The target is the chemotaxis protein CheW from a Spirochaetota bacterium.

Target sequence: MSQRINSATIEKEENLKQIIGFKIKDEEYGLEILKVNEVIRIKEITKLPKAPDFVKGVINLRGDVIPIIDLREKFGIPGDKYSETKRVIIVEVEGRSMGIIVDSVSHVIRIAESQIDTSPFLGGISKEYISGVIKFDERLIVLLNIDKILTTEEKIEMDKIQYSNTKN

Starting antibody Fv, numbered sequentially along each chain: VH: QVQLVQSGAEVKKPGSSVKVSCKASGGTFIDLAISWVRQAPGQGLEWMGRIAIIYGYINYAQKFQGRVTITADESTSTAYMELSSLRSEDTAVYYCASSSGDYELGPGPFDIWGQGTMVTVSS VL: DIQMTQSPSSLSASVGDRVTITCRASQGIYSRVAWYQQKPGKAPKLLIYDASSLQTGVPSRFSGSGSGTDFTFTISSLQPEDIATYYCQQSMLQTYTFGGGTKVEIK

Folding the sequences together gives this model.
């Protein structure tokens, strides 16, 4: 039996969002793929002096210096061991390229806006960077709003890092 | 080394559809991202869309959104491009193309090309 | 979609001449530019990727430069076998756009 990738064959469902799923520890998250420049294997990360804890450092991606963010630190999730499944997802945030380290990346799913449950979350997780929750098959996927993953204060710190690096 | 071999030339009437195949060999099919590029006689190159097979991601150029469908069949190592509602302006050579570099999702340069498939749309 | 404006659309030069072709992107695309050579009846051939990196097996007389929005492709000493049409291509945000092409001929 042949396998087919048919997500774009349906002429009637033109408003489907394409979401790339990824894991951090045991939880699955998602990003709108239109925000993603590329997915790469982990590269050697150059640490930055005085960087905030959530910043792992930078990589050189074909001549471009890309800051790398550790979502485990951002979400308060304990560190994990090296794994061959780890990836860096390169995204665009307000005109900035940055990478996020994830434990694994899964297939793209196609969902309608109505499939996103935007009910309020209770608990300690910041609501600003969570767009909602998607139930897809047997999976529960937390949809992130990448434009809001960094707070205003953290964006200021990232700008300082970028300015200092370009001077060095 | 990855090679891409395409299906043969086709002659179609306006309003019909065409489906061009692109069979990959000499590498690991799931690691490929296959793009489709067309060229009308005497004209330049137009990118139509891409399938990144490992992640199941399909992306189309805005111009072809709604008319083009790109699929892949892992069991035959073959990608397909179907263009519907054909017009005379769709007469062109259609290429499949790919990158040999480590570009799991990101768009790499096309260093691997199929031989091209001439599609002629005439009444 | 990002537009790529390539110039000139055609040129004639003598063997040994330096040839320069330019592309301008409608927005910043970092160094995500490739250059292709296409001879009549053939598929395009990749020459330059990432704005300035020379593809394996491509003669060193071909070069590329630029970043951001303005990119240049150069043939340092034109040879008879370089008669072809040349295309720039951007590869930003999961999309590709080709420039309009430059037909290069020998005088």

Every structure and outcome here is a computed prediction, with no binding measurements behind it.

The first candidate combines heavy-chain Y57F with light-chain Y30I and M92R, and its predicted affinity comes out about even with the parent sequence, which is retained. Heavy-chain Phe57 still lies against target Gln18 and Ile33 but leaves Val108, so the tyrosine hydroxyl seems dispensable. Light-chain Arg92 gains a salt bridge to target Glu92, while light-chain Ile30 gives up most of the tyrosine's contact with target Asp64. These changes may offset each other.

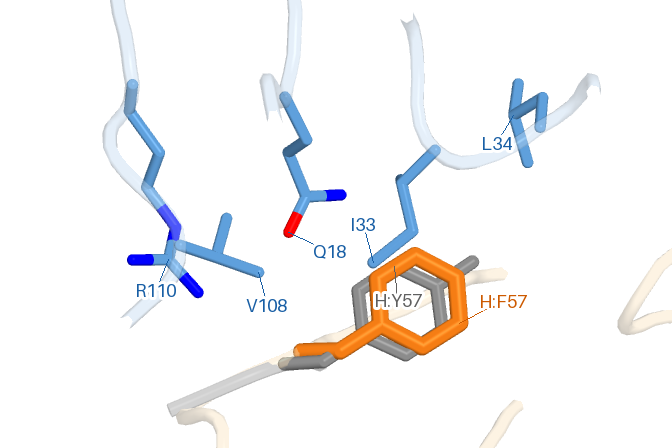
Heavy-chain Y57F near target Gln18, Ile33 and Val108, with the old side chain gray, the new one orange and target residues blue. Here and below, any dashes link polar atoms that lie close in one sampled model; only those that persist from model to model count as bonds in the text.

With heavy-chain I51F, Y57R and Y103F, the next candidate is predicted to underperform the parent sequence by a wide margin. No reliable pose emerges, so contacts cannot explain the loss. One plausible cost is placing charged arginine where heavy-chain Tyr57 covers the nonpolar target residues Ile33 and Val108.

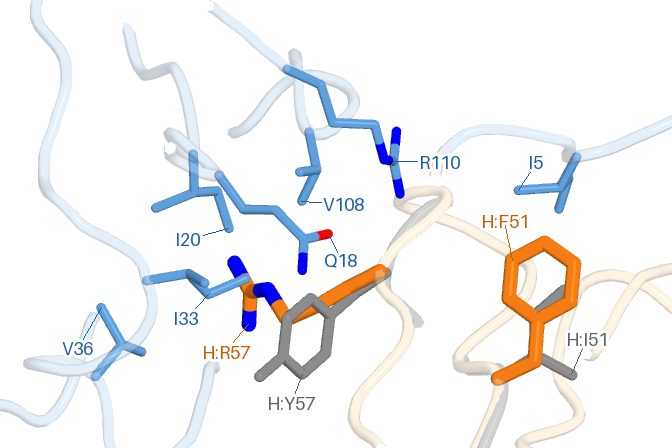
Heavy-chain Y57R and I51F laid onto the parent pose, near target Gln18, Ile33 and Val108.

Checked in silico, heavy-chain Y55I, I58V and L105I look like a downgrade. In CDR-H2, Ile55 keeps the backbone hydrogen bond to target Val108 and trades packing on target Val39 and Val105 for Ile20 and Val108. Heavy-chain Val58 loses the backbone hydrogen bond to target Gln18, and heavy-chain Ile105 leaves target Ile33 for Glu38. Even conservative substitutions rearrange the contacts, and the set is dropped.

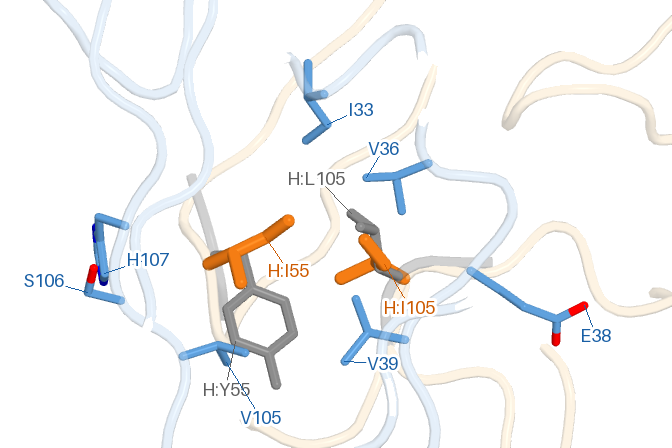
Heavy-chain Y55I and L105I near target Ile33, Glu38, Val39 and Val105.

With heavy-chain Y55I, Y57F and E104I, engagement with the target likely intensifies, and this candidate becomes the parent sequence. In CDR-H3, Glu104 gives up its salt bridges to target Arg41 and Arg87. Its replacement, Ile104, packs against both arginines, Val39 and Ile40, and pairs its backbone with that of Val39. The pose shifts, and heavy-chain Asp31 now bridges to target Arg87, so that charge still has a partner.

Heavy-chain Ile55 covers target Ile20, Val105 and Val108, while heavy-chain Phe57 rests on target Ile33 and Val108. Isoleucine favors extended backbones, which may suit pairing with a target strand. E104I is the only substitution not tried before, but its contribution is not isolated.

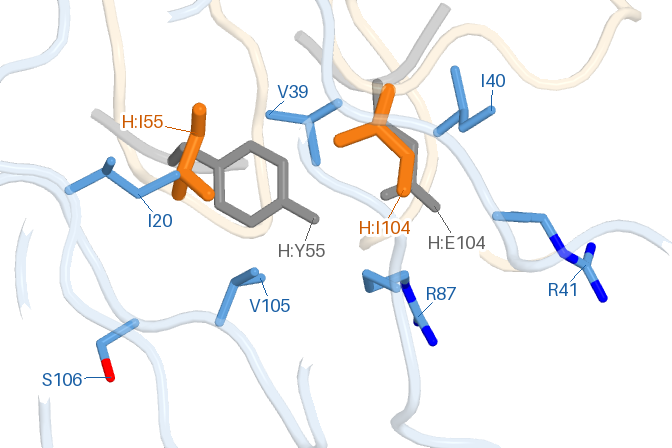
Heavy-chain Y55I and E104I near target Ile20, Val39, Ile40, Arg41, Arg87 and Val105.

For heavy-chain I54E and G106K with light-chain D50K, predicted affinity comes out far behind the parent sequence. Heavy-chain Glu54 swaps packing on target Val105 for a salt bridge to Arg87, and in the shifted pose heavy-chain Asp31 loses its own bridge to that arginine. Heavy-chain Lys106 pairs with target Glu38 but sits near the like charge of Arg62, whose backbone accepts a hydrogen bond from light-chain Lys50. The new charge pairs apparently fail to repay what they displace.

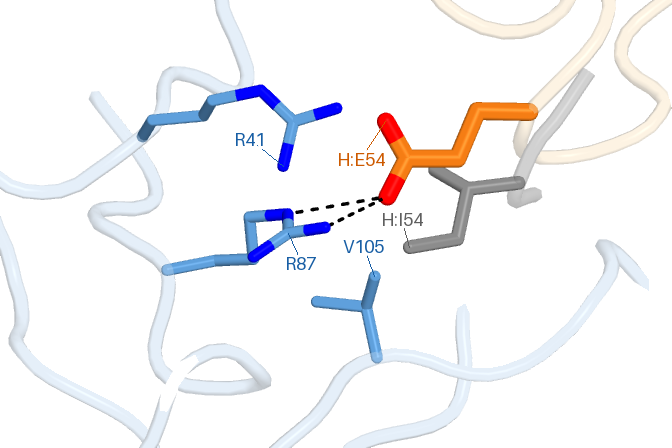
Heavy-chain I54E near target Arg41, Arg87 and Val105.

The set of heavy-chain G56S and L105M with light-chain L93K is predicted to outperform the parent sequence and replaces it. Heavy-chain Leu105 packs only on target Val39, whereas Met105 also reaches Ile33, Val36 and Glu38 while preserving the backbone bond to Val39. Its longer, flexible side chain plausibly fits this largely nonpolar patch better. Heavy-chain Ser56 settles against target His107, which glycine only grazes. Light-chain Lys93 makes no lasting contact, though neighboring Gln94 gains a hydrogen bond to the backbone of target Asn37.

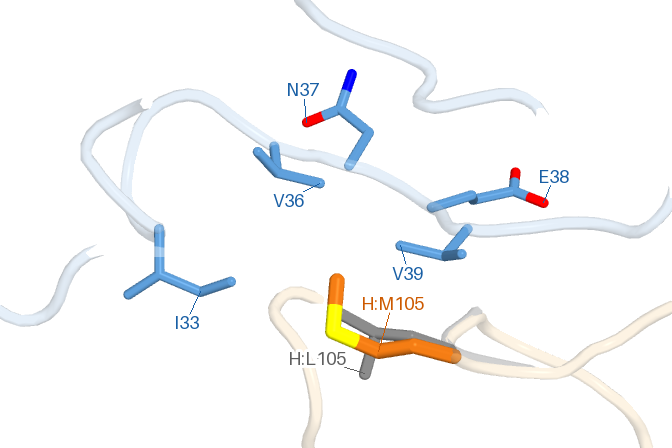
Heavy-chain L105M near target Ile33, Val36, Glu38 and Val39.

Modelled together, heavy-chain I54L, I55F and I104L look like a major downgrade. Heavy-chain Leu104 retains packing only on target Arg41 and loses the backbone bond to Val39. Heavy-chain Phe55 picks up target Val39 but stops packing on Ile20 and Val108, and heavy-chain Leu54 leaves target Val105. The pose moves, breaking the bridge from heavy-chain Asp31 to target Arg87. All three replacements are hydrophobic, which suggests that shape matters here as well.

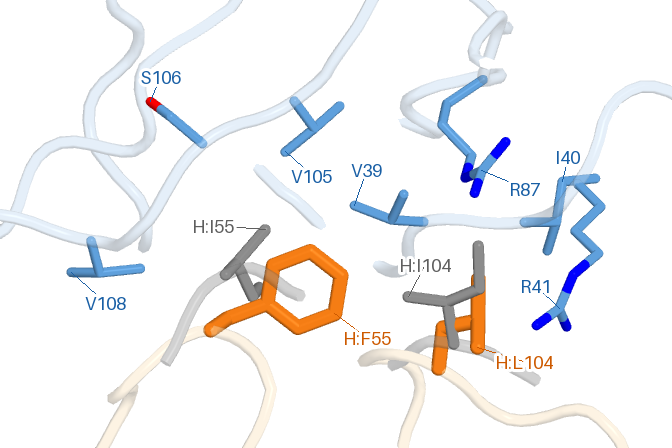
Heavy-chain I55F and I104L near target Val39, Ile40, Arg41, Val105 and Val108.

With heavy-chain T28K, D31N and I104N, engagement likely fades sharply. Neutral Asn31 in CDR-H1 cannot form the aspartate's salt bridges to target Arg41 and Arg87. Polar heavy-chain Asn104 only brushes target Ile40 and Arg41, losing the isoleucine's packing and backbone bond, while heavy-chain Lys28 finds no steady partner. The candidate probably suffers from losing both charge pairing and nonpolar cover at one site.

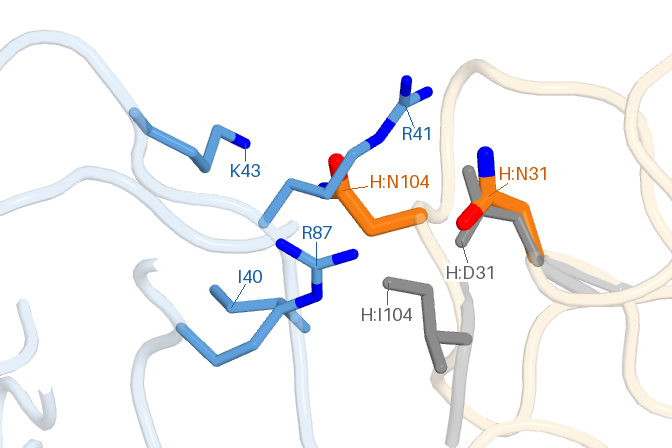
Heavy-chain I104N and D31N near target Ile40, Arg41 and Arg87, with the old binder laid onto the new pose.

The computed affinity of the heavy-chain D31E, Y103H and P107V candidate falls far behind the parent sequence. Heavy-chain Glu31 keeps its charge and the bridge to target Arg41, but misses Arg87 as the pose shifts. Heavy-chain His103 still hydrogen-bonds to target Arg62, yet neither it nor heavy-chain Val107 packs against that arginine as tyrosine and proline do. Preserving charge and a hydrogen bond appears insufficient when the geometry changes.

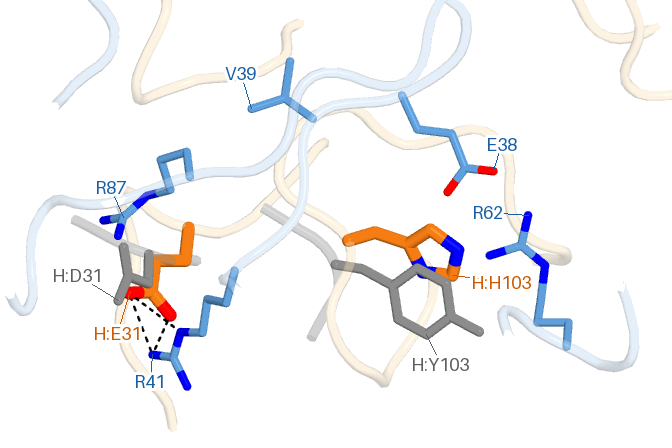
Heavy-chain Y103H and D31E near target Arg41, Arg62 and Arg87.

Heavy-chain D31I, F57R and G106D are predicted to underperform the parent sequence heavily. The pose is too uncertain for new contacts to be read. The set removes the acid facing target Arg41 and Arg87 and again puts arginine at the site of target Ile33 and Val108; either could be costly.

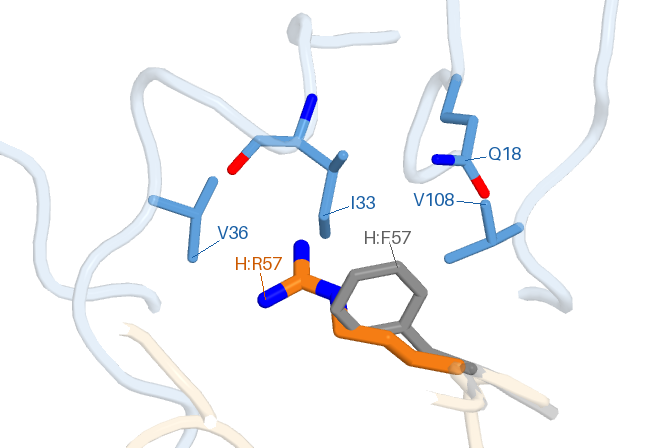
Heavy-chain F57R laid onto the parent pose, near target Gln18, Ile33 and Val108.

In silico, heavy-chain Y103P, G106Y and P107H look like a large step down. Heavy-chain Pro103 touches target Glu38 but loses the tyrosine's hydrogen bond and packing with Arg62. Heavy-chain Tyr106 takes over packing on that arginine, while heavy-chain His107 withdraws from target Glu38 and Arg62. Heavy-chain Ile104 and Met105 also shed contacts, suggesting that moving a proline and replacing a glycine distorts CDR-H3.

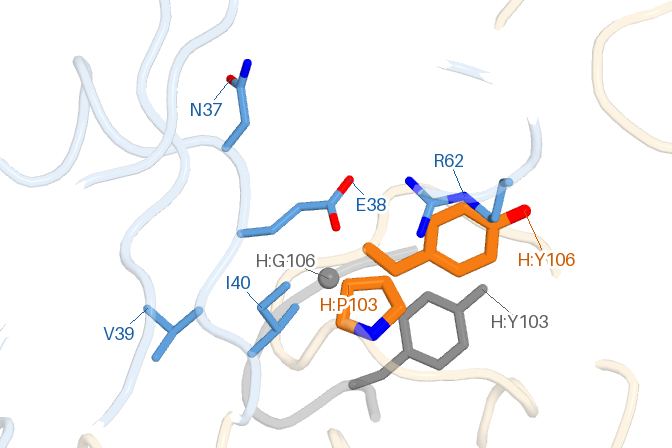
Heavy-chain Y103P and G106Y near target Glu38, Val39 and Arg62.

With heavy-chain I55Y and M105L and light-chain S53K, engagement likely weakens greatly. Both heavy-chain substitutions restore starting residues. Tyr55 stops packing on target Ile20 and Val108, and Leu105 retreats to target Val39 alone, without the backbone bond. Light-chain Lys53 scarcely reaches target Arg62. The pose shifts and heavy-chain Asp31 loses its bridge to target Arg87. The result is consistent with isoleucine and methionine fitting these sites better.

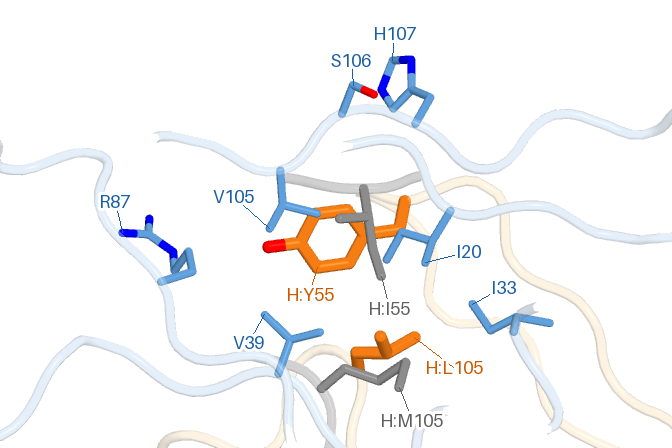
Heavy-chain I55Y and M105L near target Ile20, Ile33, Val39 and Val105.

For light-chain Y30Q, D50K and T95L, predicted affinity comes out ahead, making this the parent sequence. Light-chain positions 30 and 95 have no stable target contact before or after. In CDR-L2, Asp50 packs on target Arg62, whereas Lys50 hydrogen-bonds to its backbone. Light-chain Arg32 no longer sits close to that like charge, and heavy-chain Asp102 gains hydrogen bonds with target Arg41 and Arg62. The benefit may therefore be indirect. D50K also appears in an earlier, much poorer candidate, so it is no guarantee of improvement.

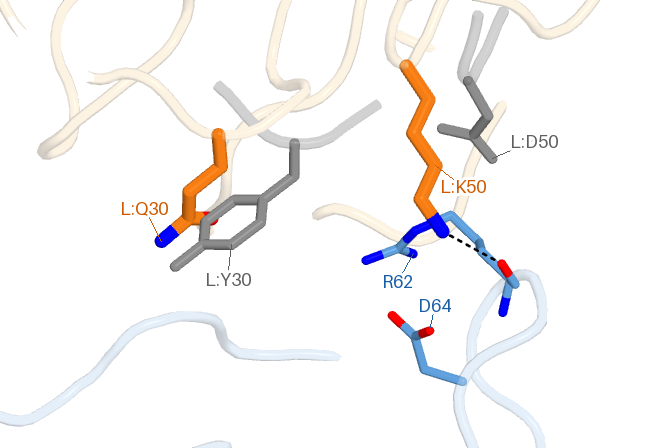
Light-chain D50K and Y30Q near target Arg62 and Asp64.

Heavy-chain F57V, D102G and Y103H are predicted to leave the candidate far below the parent sequence. Heavy-chain Asp102 packs on target Ile40 and Arg41, bridges to Lys43 and hydrogen-bonds with Arg41 and Arg62; glycine keeps only a backbone bond to Arg41. The smaller heavy-chain Val57 holds target Val108 but loses Ile33. Heavy-chain His103 maintains both bonding and packing with target Arg62 this time, so the other two substitutions are the likelier causes.

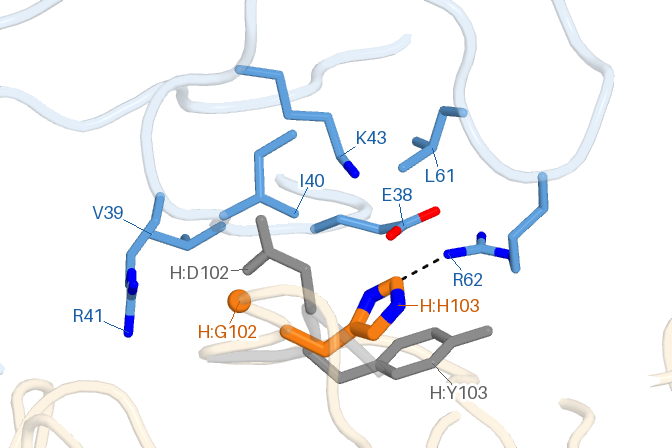
Heavy-chain D102G and Y103H near target Ile40, Arg41, Lys43 and Arg62.

The best design carries heavy-chain Y55I, G56S, Y57F, E104I and L105M with light-chain Y30Q, D50K, L93K and T95L. It has a confidently modelled interface and is predicted to bind far better than the starting antibody.

Final sequence: VH: QVQLVQSGAEVKKPGSSVKVSCKASGGTFIDLAISWVRQAPGQGLEWMGRIAIIISFINYAQKFQGRVTITADESTSTAYMELSSLRSEDTAVYYCASSSGDYIMGPGPFDIWGQGTMVTVSS VL: DIQMTQSPSSLSASVGDRVTITCRASQGIQSRVAWYQQKPGKAPKLLIYKASSLQTGVPSRFSGSGSGTDFTFTISSLQPEDIATYYCQQSMKQLYTFGGGTKVEIK

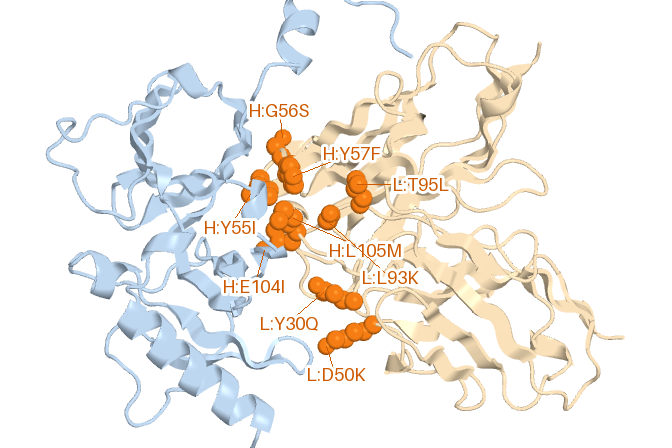
The whole final complex, with the target pale blue, the binder pale orange and side chains that differ from the start as orange spheres.

Against CheW, the predictions favor two heavy-chain loops that pair with the target's backbone and cover the nonpolar surface alongside, although every substitution is judged as part of a set. In CDR-H2, they favor Ile54 and Ile55 over the target's Ile20, Val105 and Val108 patch, and an aromatic residue at 57 against target Ile33 and Val108. In CDR-H3, they favor Ile104 and Met105, both backbone-bonded to target Val39, with the methionine reaching toward target Ile33 and Val36.

Around this core, the favored polar partners are heavy-chain Asp31 for target Arg41 and Arg87, heavy-chain Asp102 for target Lys43, and heavy-chain Tyr103 for target Arg62. The light chain contributes hydrogen bonds from Lys50 and Gln94 to the target's backbone. The predictions argue against arginine at heavy-chain 57, a return to aromatics at 55, leucine or asparagine at 104, and replacing heavy-chain Asp31, Gly106 or Pro107. They also discourage adding salt bridges at the expense of established packing.